The target is a cystatin-B-like protein from the catfish genus Clarias, possibly one domain of a longer chain. Its site combines largely hydrophobic loops with neighbouring strands that carry several charged side chains.

Target sequence: MASTTVIMFPGMLSSQKDANAAAQQICDKLKFQAEQQAGRKFGIFTAKFYKTHTMGIGIVFIKVHVGGGQYAHLRIYQKQPGDPNPELKGIQYPKTLDDHIVIF

Starting design, a 94-residue helical minibinder: SSVKEIAKELIEELEVLLKLLEEIDEDQEELMKFIKRLIRSLKRFLKNIKDEDDSREEFRKLIKKELKEIKEKFGDNKIAIELISIVKKIVFEN

Predicted starting complex, target first:
């Protein structure tokens, strides 16, 4: 059986990574803003996965579990890694676990 | 990948980049003008393409010209340096 390797464009979005403590800290800082944009309170707000923009412009996308089978995808701007004042630039809500993180 | 497919994907990636550049603190208005010009040139190229084999060299010349101008104007700009690198990989390494 012959294998064919498809050469994909290097996209401007990284591979998906498991959330870490830094991702959760960003989410905690932005929870109120995310609730305002989603129109509800979130009892659960747990970062699960993230992708970064490959050009190092400080844009990060985080998939957040918000309770039940529902998720939110956050678009976040940081001036630098560890920025104490990250900014919520957009949200996609509701999402499912199986929804891919895409640039929005 | 055909030249048409490469040009279309490059346009899509550049349009997304323009959107994201509006959201960062650094003002990239002048660089964005050159990215918009590159997008317009790519769209014109796609509209006028007739024979893909003959068009491949034309496509590479177009990209070389646009990237040279970006490098000359924005050679110290970190974002422009990365953009040039990514576009070269897309066009000349596929």
């Amino acid at each position: 059986m012959a294998s064919t390797t498809v050469i994909m464009f290097p996209g401007m979005l990284s591979s998906q990574k498991d959330a870490n403590a830094a991702a959760q800290q960003i989410c905690d800082k932005l929870k109120f803003q995310a609730e305002q944009q989603a129109g509800r309170k979130f009892g659960i707000f747990t970062a699960k996965f993230y992708k970064t923009h490959t050009m190092g412009i400080g844009i990060v996308f985080i998939k957040v579990h918000v309770g039940g089978g529902q998720y939110a995808h956050l678009r976040i701007y940081q001036k630098q890694p560890g920025d104490p004042n990250p900014e919520l630039k957009g949200i996609q809500y509701p999402k499912t676990l199986d929804d891919h993180i895409v640039i929005f | 990948s055909s030249v048409k497919e490469i040009a279309k994907e490059l346009i899509e990636e550049l349009e997304v980049l323009l959107k994201l550049l509006e959201e960062i603190d650094e003002d990239q208005e002048e660089l964005m003008k050159f990215i918009k010009r590159l997008i317009r040139s790519l769209k014109r190229f796609l509209k006028n393409i007739k024979d893909e084999d003959d068009s491949r060299e034309e496509f590479r010349k177009l990209i070389k010209k646009e990237l040279k101008e970006i490098k000359e104007k924005f050679g110290d700009n970190k974002i422009a340096i990365e953009l040039i690198s990514i576009v070269k990989k897309i066009v000349f390494e596929n």

The structures here are computed, and every verdict on binding comes from a prediction of the interface, not from a measurement. All mutations are in the binder, and each candidate is built on the best design so far and compared with it.

The first candidate combines E13V in helix 1 with E82R in helix 4. E13 rests against target M12, while E82 only grazes target M55. Should the binder carry both, its predicted affinity falls. No reliable binding pose emerges, so contacts cannot explain the loss or assign it to either mutation. The starting design stays.

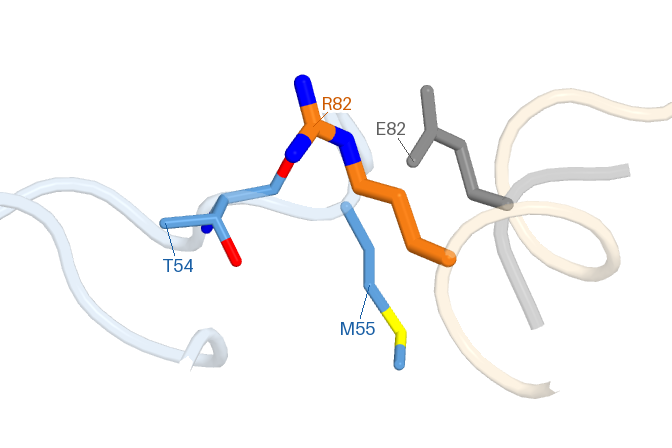
E82R near target T54 and M55, with the old side chain gray, the new one orange and target residues blue. Here and below, any dashes link polar atoms that lie close in one sampled model; a bond that most other predictions lack is treated as absent in the text.

Next come E9G and I24G. E9, in helix 1, lies against target F9, and I24, in the following loop, contacts target I57, I59 and Y77. The calculations indicate that the pair disfavors complex formation, and it is dropped. The pose is again uncertain. Glycine removes both side chains and loosens the backbone, either of which could hurt.

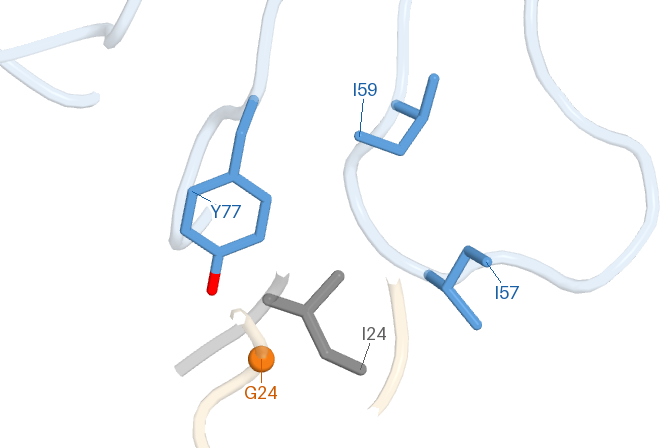
I24G with target I57, I59 and Y77.

V16H changes a helix 1 residue that leans on target I103. The computed result is tighter binding, so H16 is carried forward. It touches the same isoleucine, leaving no obvious explanation in the contacts, though a ring may cover that side chain better than valine does.

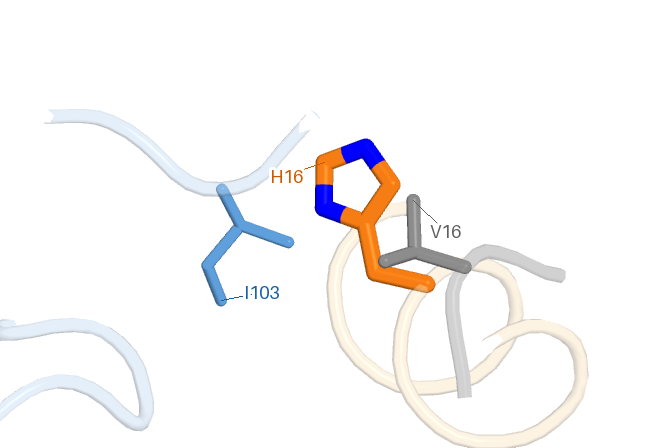
V16H beside target I103.

The next candidate pairs S2H with I86F. S2, at the start of helix 1, has no lasting target contact, and I86, in helix 4, sits against target M12 and M55. With both in place, predicted binding is much stronger, and both are kept. H2 reaches target I7, as does binder E5, and F86 adds target G11 to the methionines. Binder L20 loses target I59, and binder L83 loses target M55. An aromatic ring plausibly fits well between flexible methionines and over a glycine, but this candidate alone cannot divide the credit.

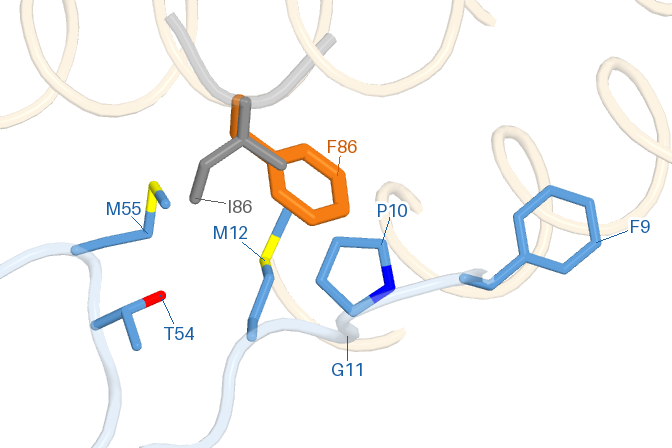
I86F with target F9, P10, G11, M12, T54 and M55.

E82R now returns alone, with E82 resting on target M55. Judged against the best design so far, it improves predicted binding and is adopted. R82 hydrogen bonds to the backbone of target T54 and lies along M55 and G56. Binder E13 also picks up target G11, and binder L83 regains target M55. Arginine's long stem and hydrogen-donating tip probably suit this loop. That casts suspicion on E13V in the first candidate, although the background has changed.

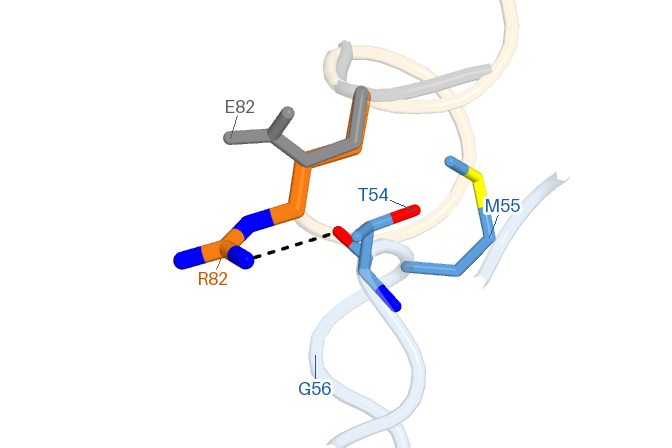
E82R with target T54, M55 and G56.

K71G alters a helix 3 residue with no persistent target contact. Should the binder carry it, its predicted affinity holds about steady, so K71 stays. The glycine makes no contact either, which fits a position outside the interface.

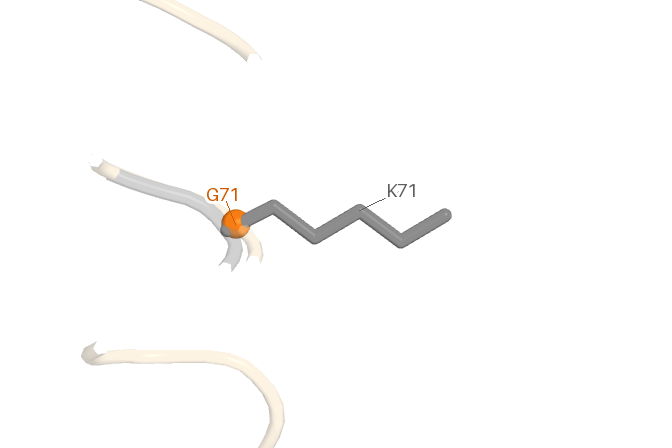
K71G, with no target residue near enough to draw.

Q28Y sits in the loop after helix 1, where Q28 has no regular partner on the target. The calculations indicate that it disfavors complex formation, and it is discarded. Y28 gains no partner, while binder E13 loses target F9 and G11, and binder H16 loses target I103. The effect seems indirect, perhaps a shift in how helix 1 sits.

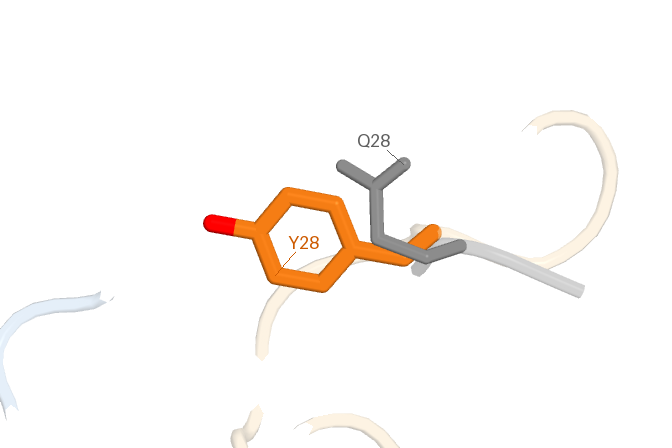
Q28Y, with no target residue within drawing range.

L10M replaces a helix 1 leucine that just brushes target F9. Computed binding is essentially unaltered, and L10 remains. Methionine brushes F9 just as lightly, so a similar hydrophobic side chain apparently does the same job.

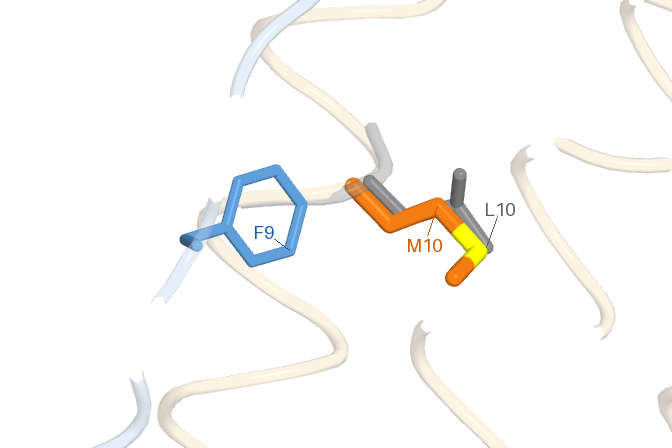
L10M near target F9.

E58K and I90V come together. E58, in helix 3, makes no sustained target contact, while I90, in helix 4, meets target F9 and P10. With both in place, predicted binding is about the same, and neither is kept. K58 also stays clear of the target, and V90 holds F9 but loses P10, suggesting that the proline contact is dispensable.

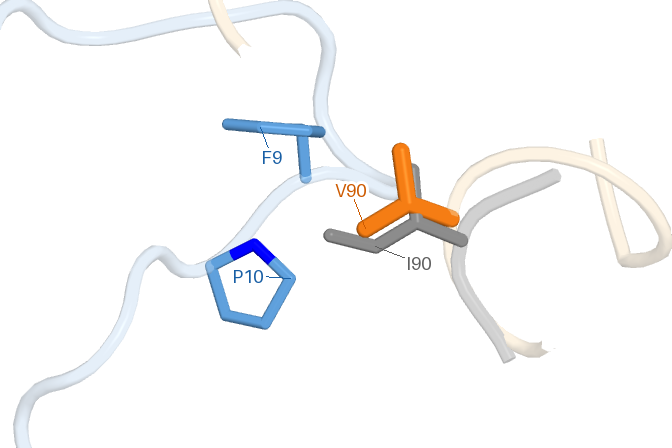
I90V with target F9 and P10.

R82Y replaces the arginine that bonds to the target T54 backbone and lies along M55 and G56. Against the best design so far, it greatly diminishes predicted binding, so R82 stays. Y82 touches T54 and M55, but the hydrogen bond and G56 contact vanish. Binder L20 and I24 gain target I59, while binder E13 loses target F9. A rigid ring probably cannot follow the loop as arginine does.

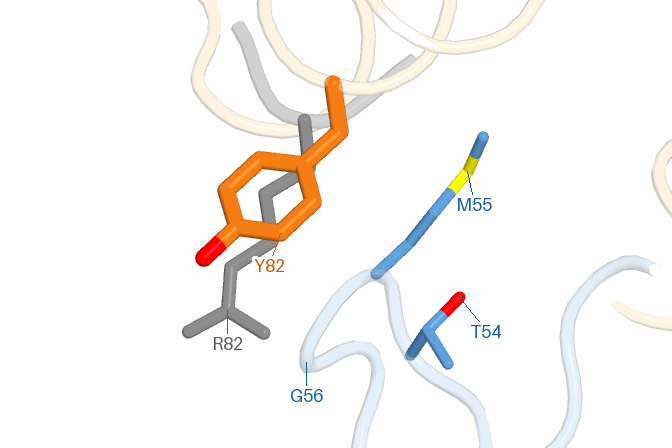
R82Y with target T54, M55 and G56.

Another candidate joins E23D with R82Q. E23, at the end of helix 1, forms a salt bridge with target R75, plus a backbone hydrogen bond and packing contact with target K89. R82 holds the target's T54 to G56 stretch. Should the binder carry both, its predicted affinity drops, and they are set aside. D23 keeps those interactions and adds target I59, but Q82 retains only target M55. Binder K19 and L20 gain contacts, while binder L17 and L83 lose target M55. Losing arginine is the likelier cause, though E23D is not tested alone.

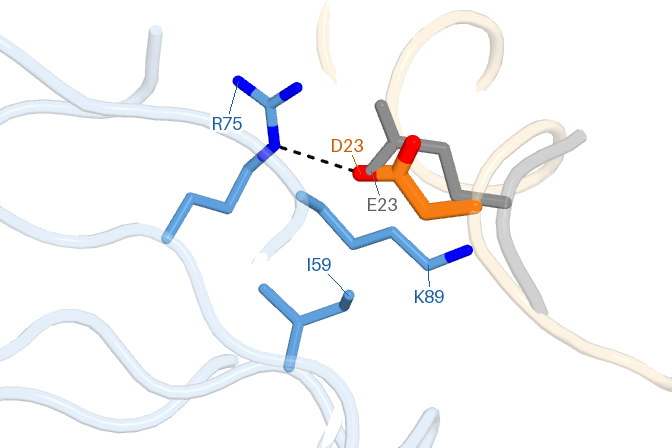
E23D with target I59, R75 and K89.

H2I changes the histidine resting on target I7. The calculations indicate that it is roughly neutral toward complex formation, so H2 is retained. The isoleucine scarcely reaches I7, and binder I90 loses target P10. Neither contact appears to matter much.

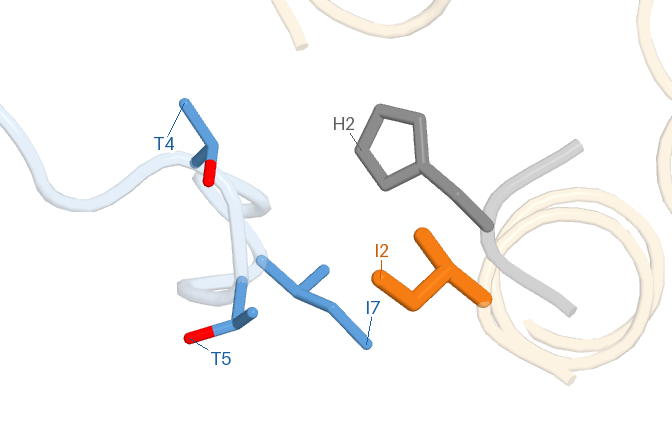
H2I with target T4, T5 and I7.

I79V and R82N both lie in helix 4, where I79 contacts target I57 and R82 bonds to the target T54 backbone. The computed result is weaker binding, and the pair is dropped. V79 still touches I57, and binder L20 gains target R75. N82 contacts target M55 and bonds to its backbone, but loses T54 and G56. Arginine's reach may matter more than simply having a hydrogen bond, although the smaller valine could contribute to the loss.

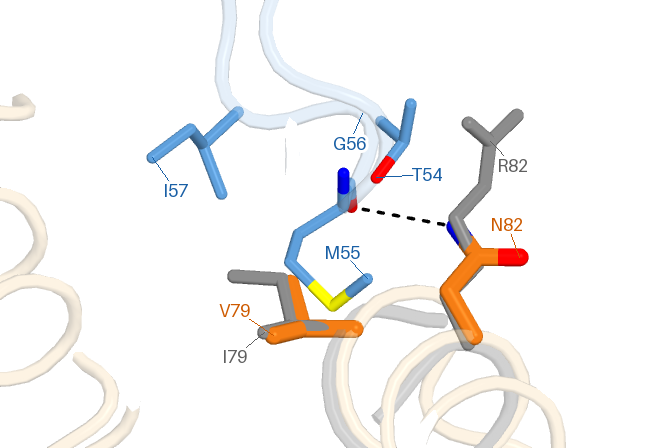
R82N and I79V with target T54, M55, G56 and I57.

H2S restores the original serine in place of the histidine on target I7. With it in place, predicted binding is about the same, and the design keeps H2. Serine lets go of I7, and binder I90 loses target P10. This separates the earlier pair of S2H and I86F, and points to I86F as the source of that large gain.

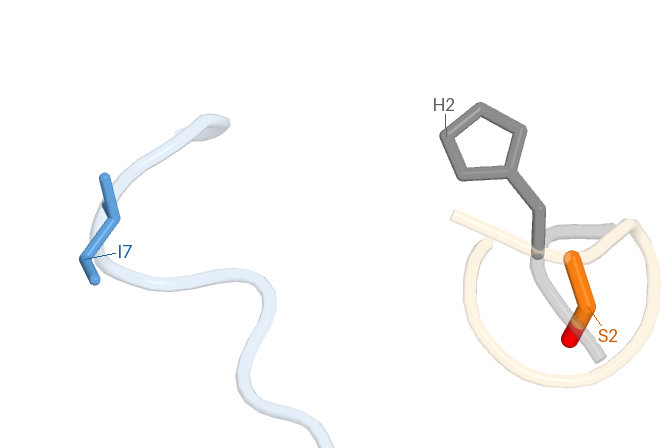
H2S near target I7.

E13D is paired with F86L. E13 lies against target F9 and G11, and F86 against target G11, M12 and M55. Judged against the best design so far, the pair sharply diminishes predicted binding and is not kept. D13 trades its partners for target M12, while L86 touches the same residues as phenylalanine. Leucine may fill the space less well, or aspartate may bring its charge too near a hydrophobic surface. This candidate cannot tell them apart.

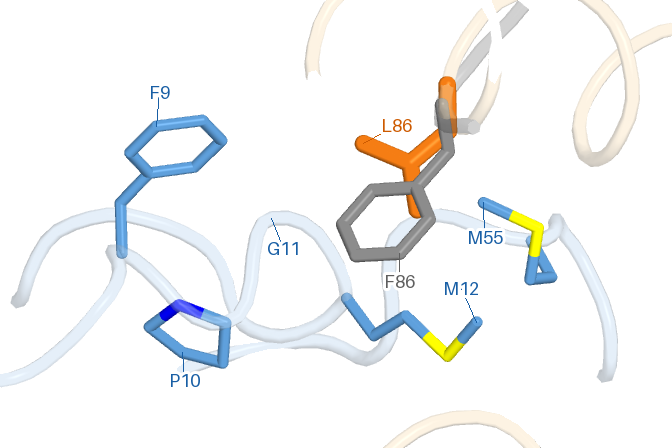
F86L with target F9, P10, G11, M12 and M55.

L10Y and E13I both alter helix 1, where L10 skims target F9 and E13 contacts target F9 and G11. Should the binder carry both, its predicted affinity falls steeply, so neither is adopted. There is no trustworthy pose to interpret. Tyrosine may crowd the helix, or branched isoleucine may fit poorly where glutamate lay.

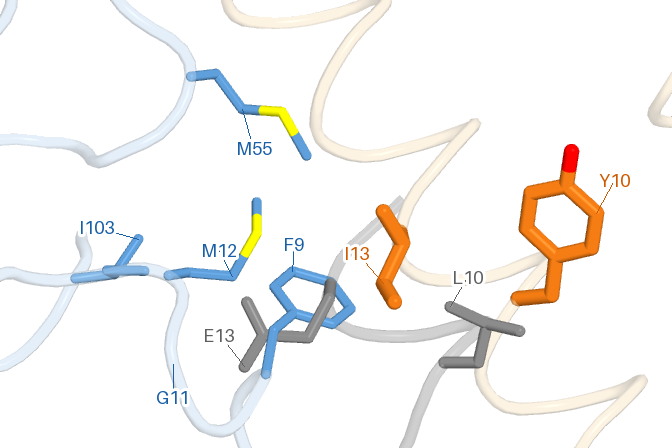
E13I and L10Y with target F9, G11, M12, M55 and I103.

The best design overall carries S2H, V16H, E82R and I86F, and is predicted to bind far better than the start, with a confidently modelled interface.

Final design: SHVKEIAKELIEELEHLLKLLEEIDEDQEELMKFIKRLIRSLKRFLKNIKDEDDSREEFRKLIKKELKEIKEKFGDNKIAIRLISFVKKIVFEN

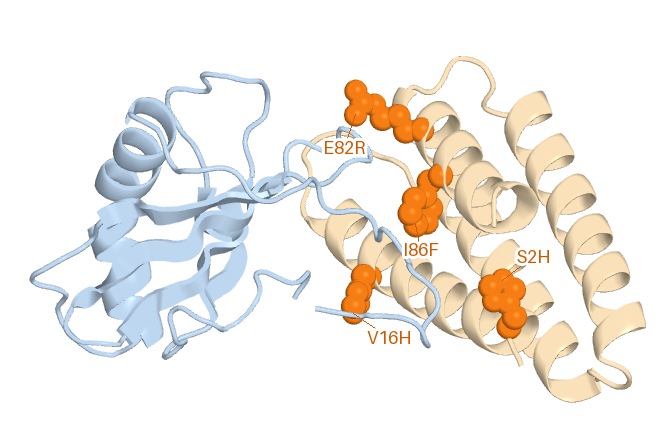
The final complex, with the target pale blue, the binder pale orange and side chains that differ from the start as orange spheres.

The predictions favor a binder that covers the target's methionine-bearing loops with an aromatic ring at binder position 86, against target G11, M12 and M55, and a long hydrogen bond donor at 82, where arginine reaches the target T54 backbone. Histidine is preferred to valine at 16, over target I103. Binder L17, L20, I24, I79 and L83 supply further hydrophobic packing around target M55 and I57, while acidic E23 and D25 pair with target R75 and K79, though none of these is tested alone. Binder positions 2, 58 and 71 tolerate the changes tried, as do 10 with methionine and 90 with valine.

The predictions argue against replacing binder R82, placing tyrosine at 28, or putting glycine at both 9 and 24. Binder E13 also looks worth keeping: every candidate that changes it fares worse, although each carries a second mutation.